Biochemist: The target is a CHY-type domain-containing protein: MDTNRTETDGRGITADDTGDSDRRTTRIPDTDGRFVVPLRGVAVDSETRCAHWDSPVDVVALRFGCCEAYYPCDACHDAVTNHEAEPWPRDRFDESAALCGRCRATLPARVFLDADDACPRCGVAFNPGCRAHVDRYFEV

The starting design is a 66-residue minibinder: NFPGLTLEELEYIYEALLRFIFELQRELKRSDDPAEREELKRAIERTARVMRKVRRRMKALARAAQ

The two are predicted to dock like this:
Amino acid sequence: MDTNRTETDGRGITADDTGDSDRRTTRIPDTDGRFVVPLRGVAVDSETRCAHWDSPVDVVALRFGCCEAYYPCDACHDAVTNHEAEPWPRDRFDESAALCGRCRATLPARVFLDADDACPRCGVAFNPGCRAHVDRYFEV
Amino acid sequence: NFPGLTLEELEYIYEALLRFIFELQRELKRSDDPAEREELKRAIERTARVMRKVRRRMKALARAAQ
Repeated sequence: MDTNRTETDGRGITADDTGDSDRRTTRIPDTDGRFVVPLRGVAVDSETRCAHWDSPVDVVALRFGCCEAYYPCDACHDAVTNHEAEPWPRDRFDESAALCGRCRATLPARVFLDADDACPRCGVAFNPGCRAHVDRYFEV
Repeated sequence: NFPGLTLEELEYIYEALLRFIFELQRELKRSDDPAEREELKRAIERTARVMRKVRRRMKALARAAQ
């Protein structure tokens, strides 16, 4: 029965198999195989929500300058790597640096920063709170 | 809204909405009642939509002031 599977791990994890089966934690040097870009984080779902930001608008992963991989947030980066986070460098803003978790489009940093808190390809809303802390993710 | 809001007033509204959406997200994280969670998700989506409209108006006013 599914109710006994998590108890055999010895970790005390009680998440059921039906609700959390798409949540994956991926640490360096591995990447989450569901995505065509290198992506890591804690309890990441198929639309790039994570343990830290799990609302309907938390559907963006951002690329960090230190390792050039994508993370749903800075807390995810710090939890799954062994190095300091570095924001995406300003001289590379024409390169892809954001991933829409809904439609899987990659967006140049410049395009993401100019967007109106929504994916320009599919229209899904992005968390407007990311703009309040843009300096954590991009050299501005 | 007559007369229209100024850029400074829109900035004030935007900051209030930003605090509000963060609070809604924190409440969603703490909630384990399915009905409450669904209401919070709808509120987050509505709030994000309103914030997009406010920001568009702020950008239009800033551009017109140049």

How does it sit?

Structural biologist: All structures and effects here are computed predictions, and real binding may differ. Helix 1 uses I21, F22, Q25, L28 and K29 to meet the target around A51–S55 and P128–G129. Helix 2 runs across target P56 and P128, then brings R52, R55, R56 and K59 to target D116.

Biochemist: Binder Q25 touches target W53 and hydrogen-bonds to S55, while binder R55 forms a salt bridge with D116. How does Q25→Y with R55→Y compare with the start, our reference?

Structural biologist: It is predicted to fall far short. No reliable pose emerges, possibly because tyrosine cannot replace the salt bridge.

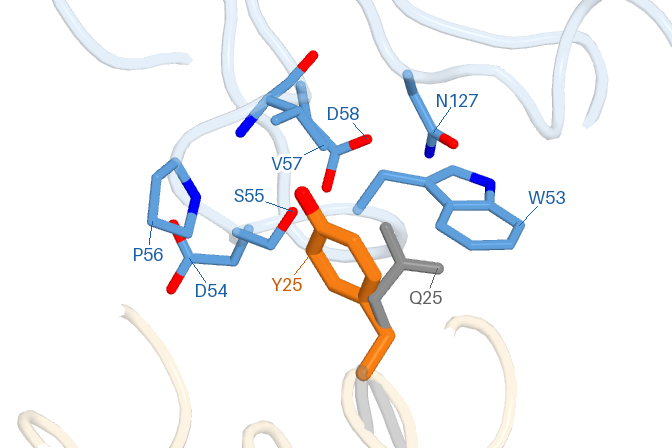
Q25→Y overlaid on the earlier pose, with the old side chain gray, the new one orange, and target residues including W53, S55 and N127 blue. Here and below, any dashes link polar atoms that lie close in one sampled model; the description keeps to bonds found in a majority of the models.

Biochemist: Binder P34 has no stable target contact, and E45 rests on target P56. How is binding affected by P34→S with E45→I?

Structural biologist: Positively, in the prediction, making this the reference. I45 still meets P56. A hydrophobic side chain plausibly suits the proline ring better, though either mutation could be responsible.

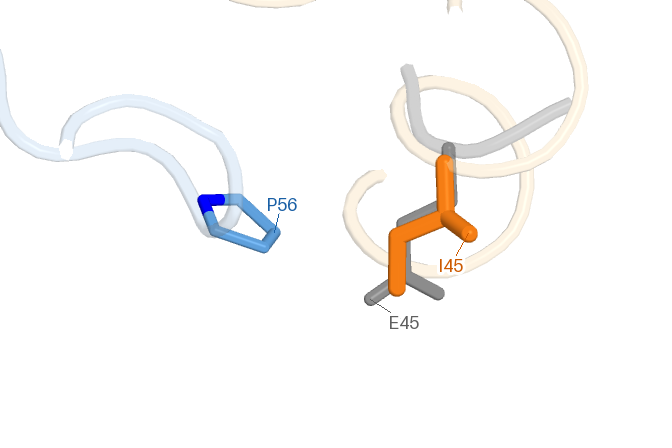
E45→I beside target P56.

Biochemist: Binder L18 grazes target P128 and G129, and binder R52 lies against D116, D117 and A118. Does L18→M with R52→V outperform the reference?

Structural biologist: Yes, it is predicted to, and both carry forward. M18 settles onto P128 and G129, while V52 touches only A118. Binder R55 gains packing against D116, although F22, Q25 and A48 lose some interactions. Flexible methionine may fit this surface better.

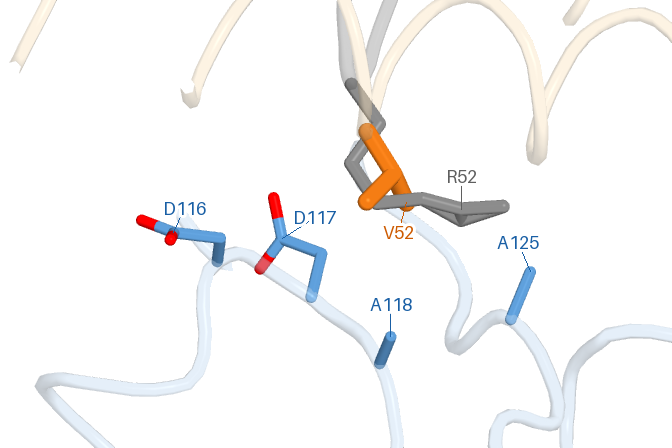
R52→V near target D116, D117 and A118.

Biochemist: Binder I21 sits on target P128, and R55 pairs with target D116. Is binding gained or reduced with I21→P and R55→A?

Structural biologist: Predicted binding is greatly reduced, with no dependable pose. Proline probably disrupts helix 1, and alanine gives up the charge pair.

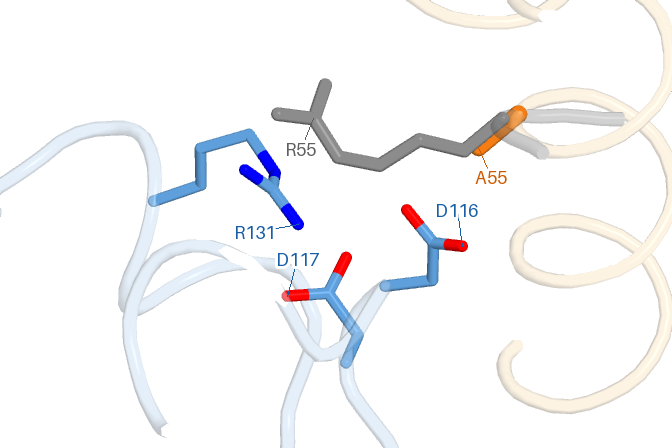
R55→A near target D116, D117 and R131.

Biochemist: Binder R55 and R56 both form salt bridges with target D116. How does R55→Y with R56→K compare with the reference?

Structural biologist: Its modelled binding is far weaker, and its placement is uncertain. Since lysine preserves the charge, suspicion falls more on tyrosine.

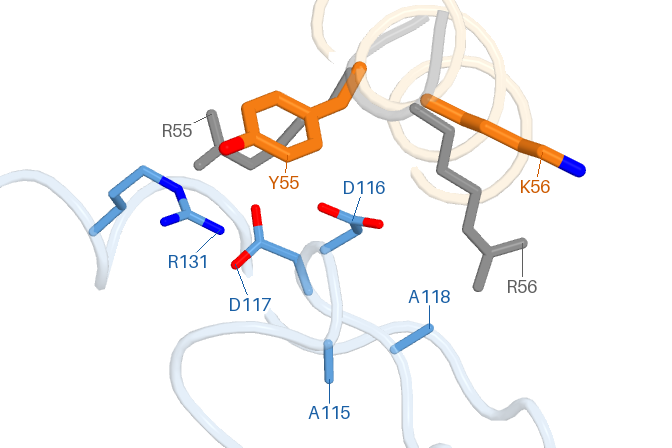
R55→Y and R56→K overlaid on the earlier pose, near target D116 and R131.

Biochemist: Binder K29 now just brushes target H52, and V52 touches target A118. What do K29→S and V52→R do to binding?

Structural biologist: They are expected to weaken it. S29 has no lasting contact. R52 regains D117 and a hydrogen bond to the D116 backbone, but binder R55 and R56 lose their packing against D116. The restored arginine may crowd its neighbours.

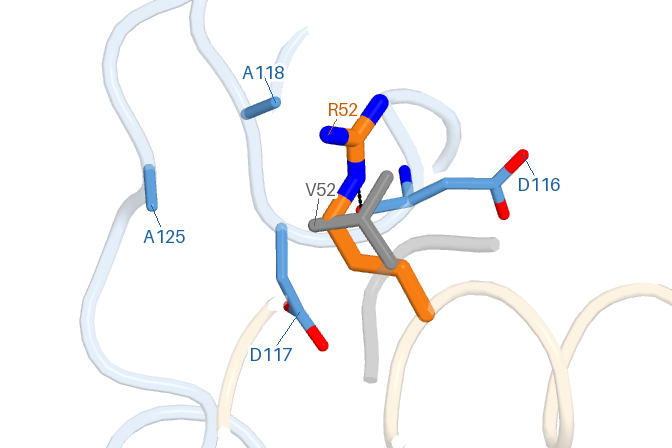
V52→R near target D116, D117 and A118.

Biochemist: Binder E9 makes no consistent contact, and L28 leans on target S55. Is it fair to say E9→Q with L28→W beats the reference?

Structural biologist: Yes, by prediction, and it becomes the reference. W28 spreads over target D54, S55 and P56 and hydrogen-bonds to the D54 backbone. Its broad ring and NH donor probably explain the gain, though Q9 may contribute.

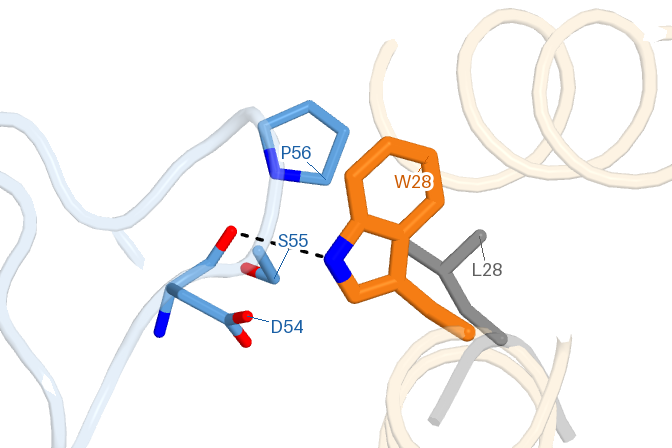
L28→W beside target D54, S55 and P56.

Biochemist: Binder M51 and V52 contact target P128 and A118, respectively. Does binding rise or fall with M51→F and V52→Y?

Structural biologist: It falls steeply in the prediction, leaving no convincing pose. There may be too little room for these adjacent aromatic rings.

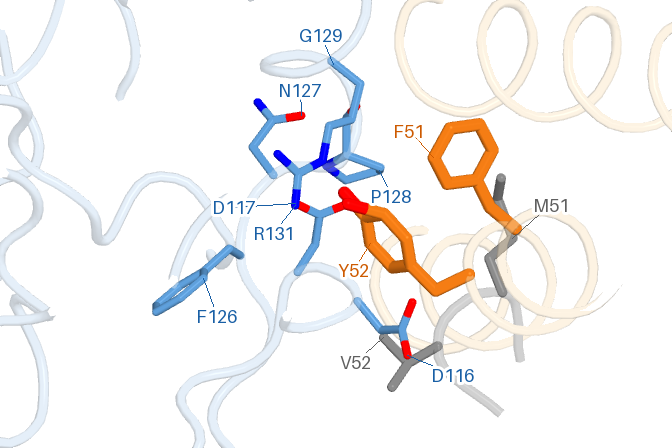
M51→F and V52→Y near target D116, D117 and P128.

Biochemist: Binder W28 covers target D54–P56, and R55 meets target D116 and R131. How does W28→K with R55→V measure up?

Structural biologist: Its expected binding is far below the reference, and it cannot be placed reliably. It likely loses its hold on both target patches together.

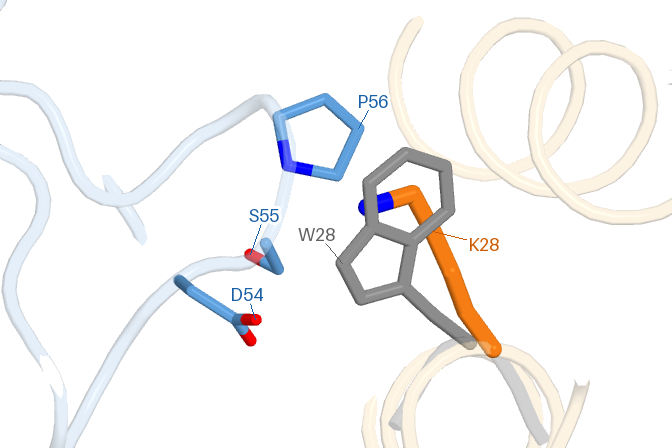
W28→K overlaid on the earlier pose, beside target D54, S55 and P56.

Biochemist: Binder F22 now lacks a stable contact, while K29 hydrogen-bonds to the target's A51 backbone. How do F22→L and K29→Q affect binding?

Structural biologist: Hardly at all, as modelled, so the reference stays. L22 remains unengaged, and Q29 only skims target H52 and D54. The lysine's hydrogen bond appears dispensable.

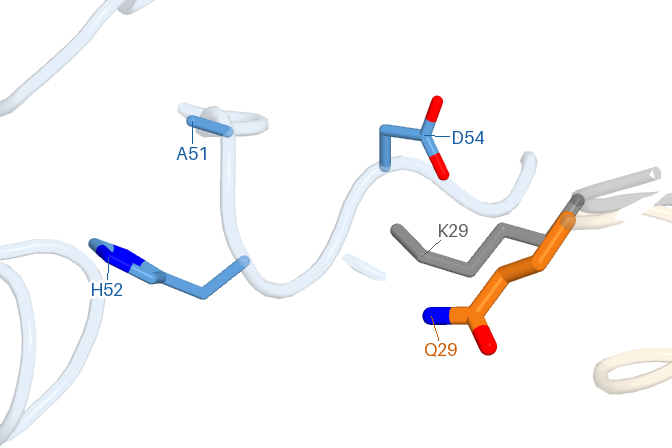
K29→Q near target A51, H52 and D54.

Biochemist: Binder W28 hydrogen-bonds to target D54, and R56 pairs with target D116. Does the mutant with W28→F and R56→I outperform the reference?

Structural biologist: No, it is predicted to underperform. F28 touches D54 and S55 but loses P56 and the hydrogen bond, while I56 touches D116 without a salt bridge. Hydrophobic contact alone seems an incomplete substitute.

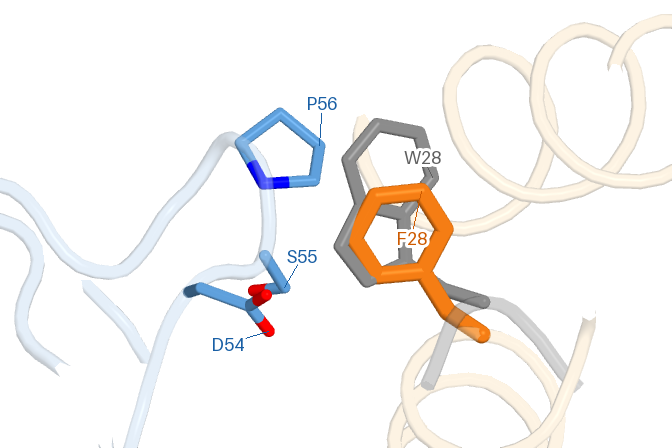
W28→F beside target D54, S55 and P56.

Biochemist: Binder F22 has no regular partner, whereas R55 engages target D116 and R131. Is binding gained or reduced with F22→I and R55→I?

Structural biologist: Reduced, by prediction. I22 finds no partner either. I55 touches D116 without the charge pair, and binder K59 loses a hydrogen bond to the target's D114 backbone. Position 22 tolerates leucine, so losing R55 is the likelier cause.

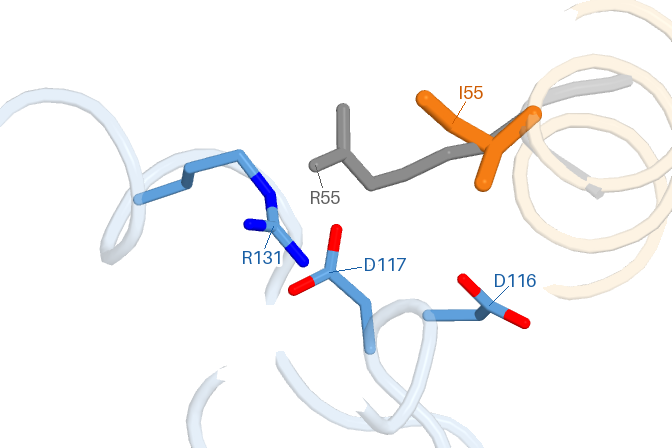
R55→I near target D116, D117 and R131.

Biochemist: With binder W28 on target D54–P56 and R56 on target D116, how does W28→S plus R56→N compare?

Structural biologist: Its computed binding trails the reference by a wide margin, with no trustworthy pose. Serine is presumably too small to cover the loop, and asparagine lacks the charge.

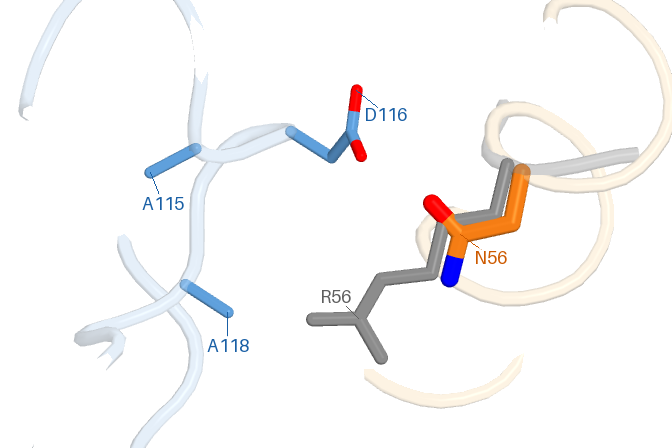
R56→N overlaid on the earlier pose, near target A115, D116 and A118.

Biochemist: How is binding affected by R55→D and R56→H, replacing the binder arginines paired with target D116?

Structural biologist: Very negatively, in the model. The binder adopts a different pose, with D55 against target A132 and H56 grazing target R131. Repulsion between the new aspartate and D116 may help displace it.

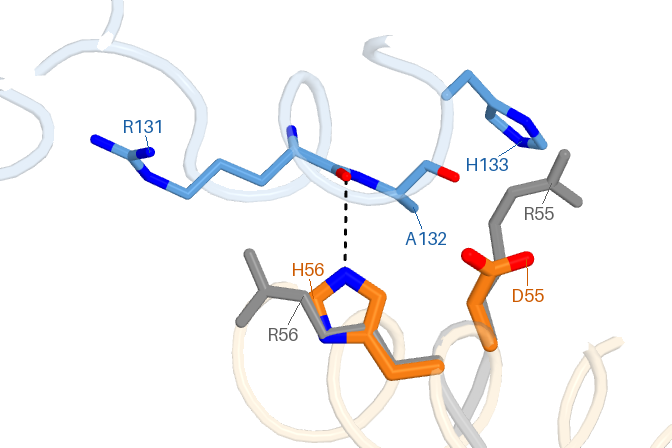
R55→D and R56→H near target R131, A132 and H133, with the old binder overlaid on the new pose.

Biochemist: Binder M18 covers target P128 and G129, and W28 covers target D54–P56. Does M18→L with W28→L improve on the reference?

Structural biologist: No, predicted binding is weaker. L18 keeps only P128, L28 keeps only S55, and binder Q25 stops packing against S55. Leucine apparently covers too little, though the two effects cannot be separated.

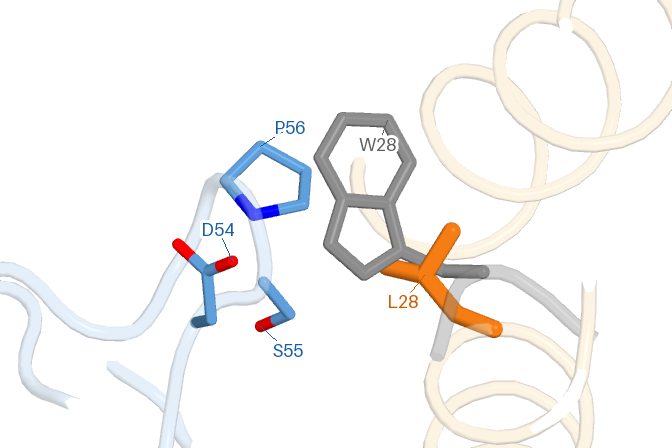
W28→L beside target D54, S55 and P56.

Biochemist: Binder P3, in a loop, and Y12, in helix 1, have no persistent target contacts. Is binding gained or reduced with P3→E and Y12→E?

Structural biologist: Gained, according to the prediction, and both are kept. Neither glutamate engages the target, so the contacts don't explain it.

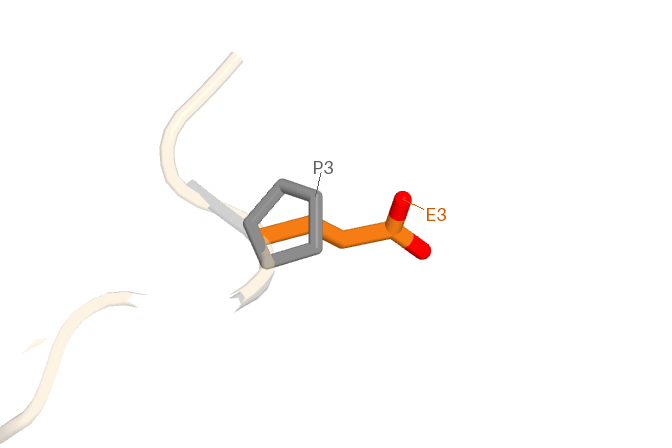
P3→E, with no target residue close enough to draw.

Biochemist: Which design is best overall?

Structural biologist: That mutant, which is predicted to bind far better than the start, with a confidently modelled interface. It carries P3→E, E9→Q, Y12→E, L18→M, L28→W, P34→S, E45→I and R52→V.

Its sequence is: NFEGLTLEQLEEIYEALMRFIFELQREWKRSDDSAEREELKRAIIRTARVMVKVRRRMKALARAAQ

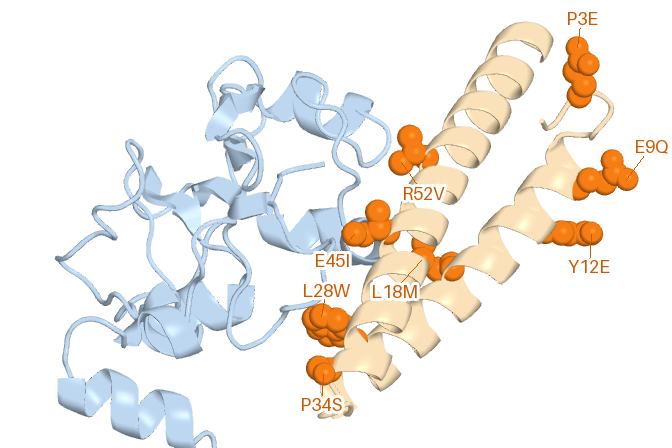
The final complex, with the target pale blue, the binder pale orange, and side chains that differ from the start as orange spheres.

Biochemist: What does this target want from a binder?

Structural biologist: The predictions favor covering the target's D54–V57 loop with binder W28, which offers both a broad ring and a hydrogen bond, alongside hydrophobic I44 and I45. They favor nonpolar M18, I21 and M51 around target P128, and compact V52 against target A118. Target D116 is best met by positive charge from binder R55, R56 and K59.

They disfavor replacing R55 or R56, shrinking W28, putting proline at 21, or placing aromatics at both 51 and 52. Because the mutations come in pairs, each single-position preference remains an inference.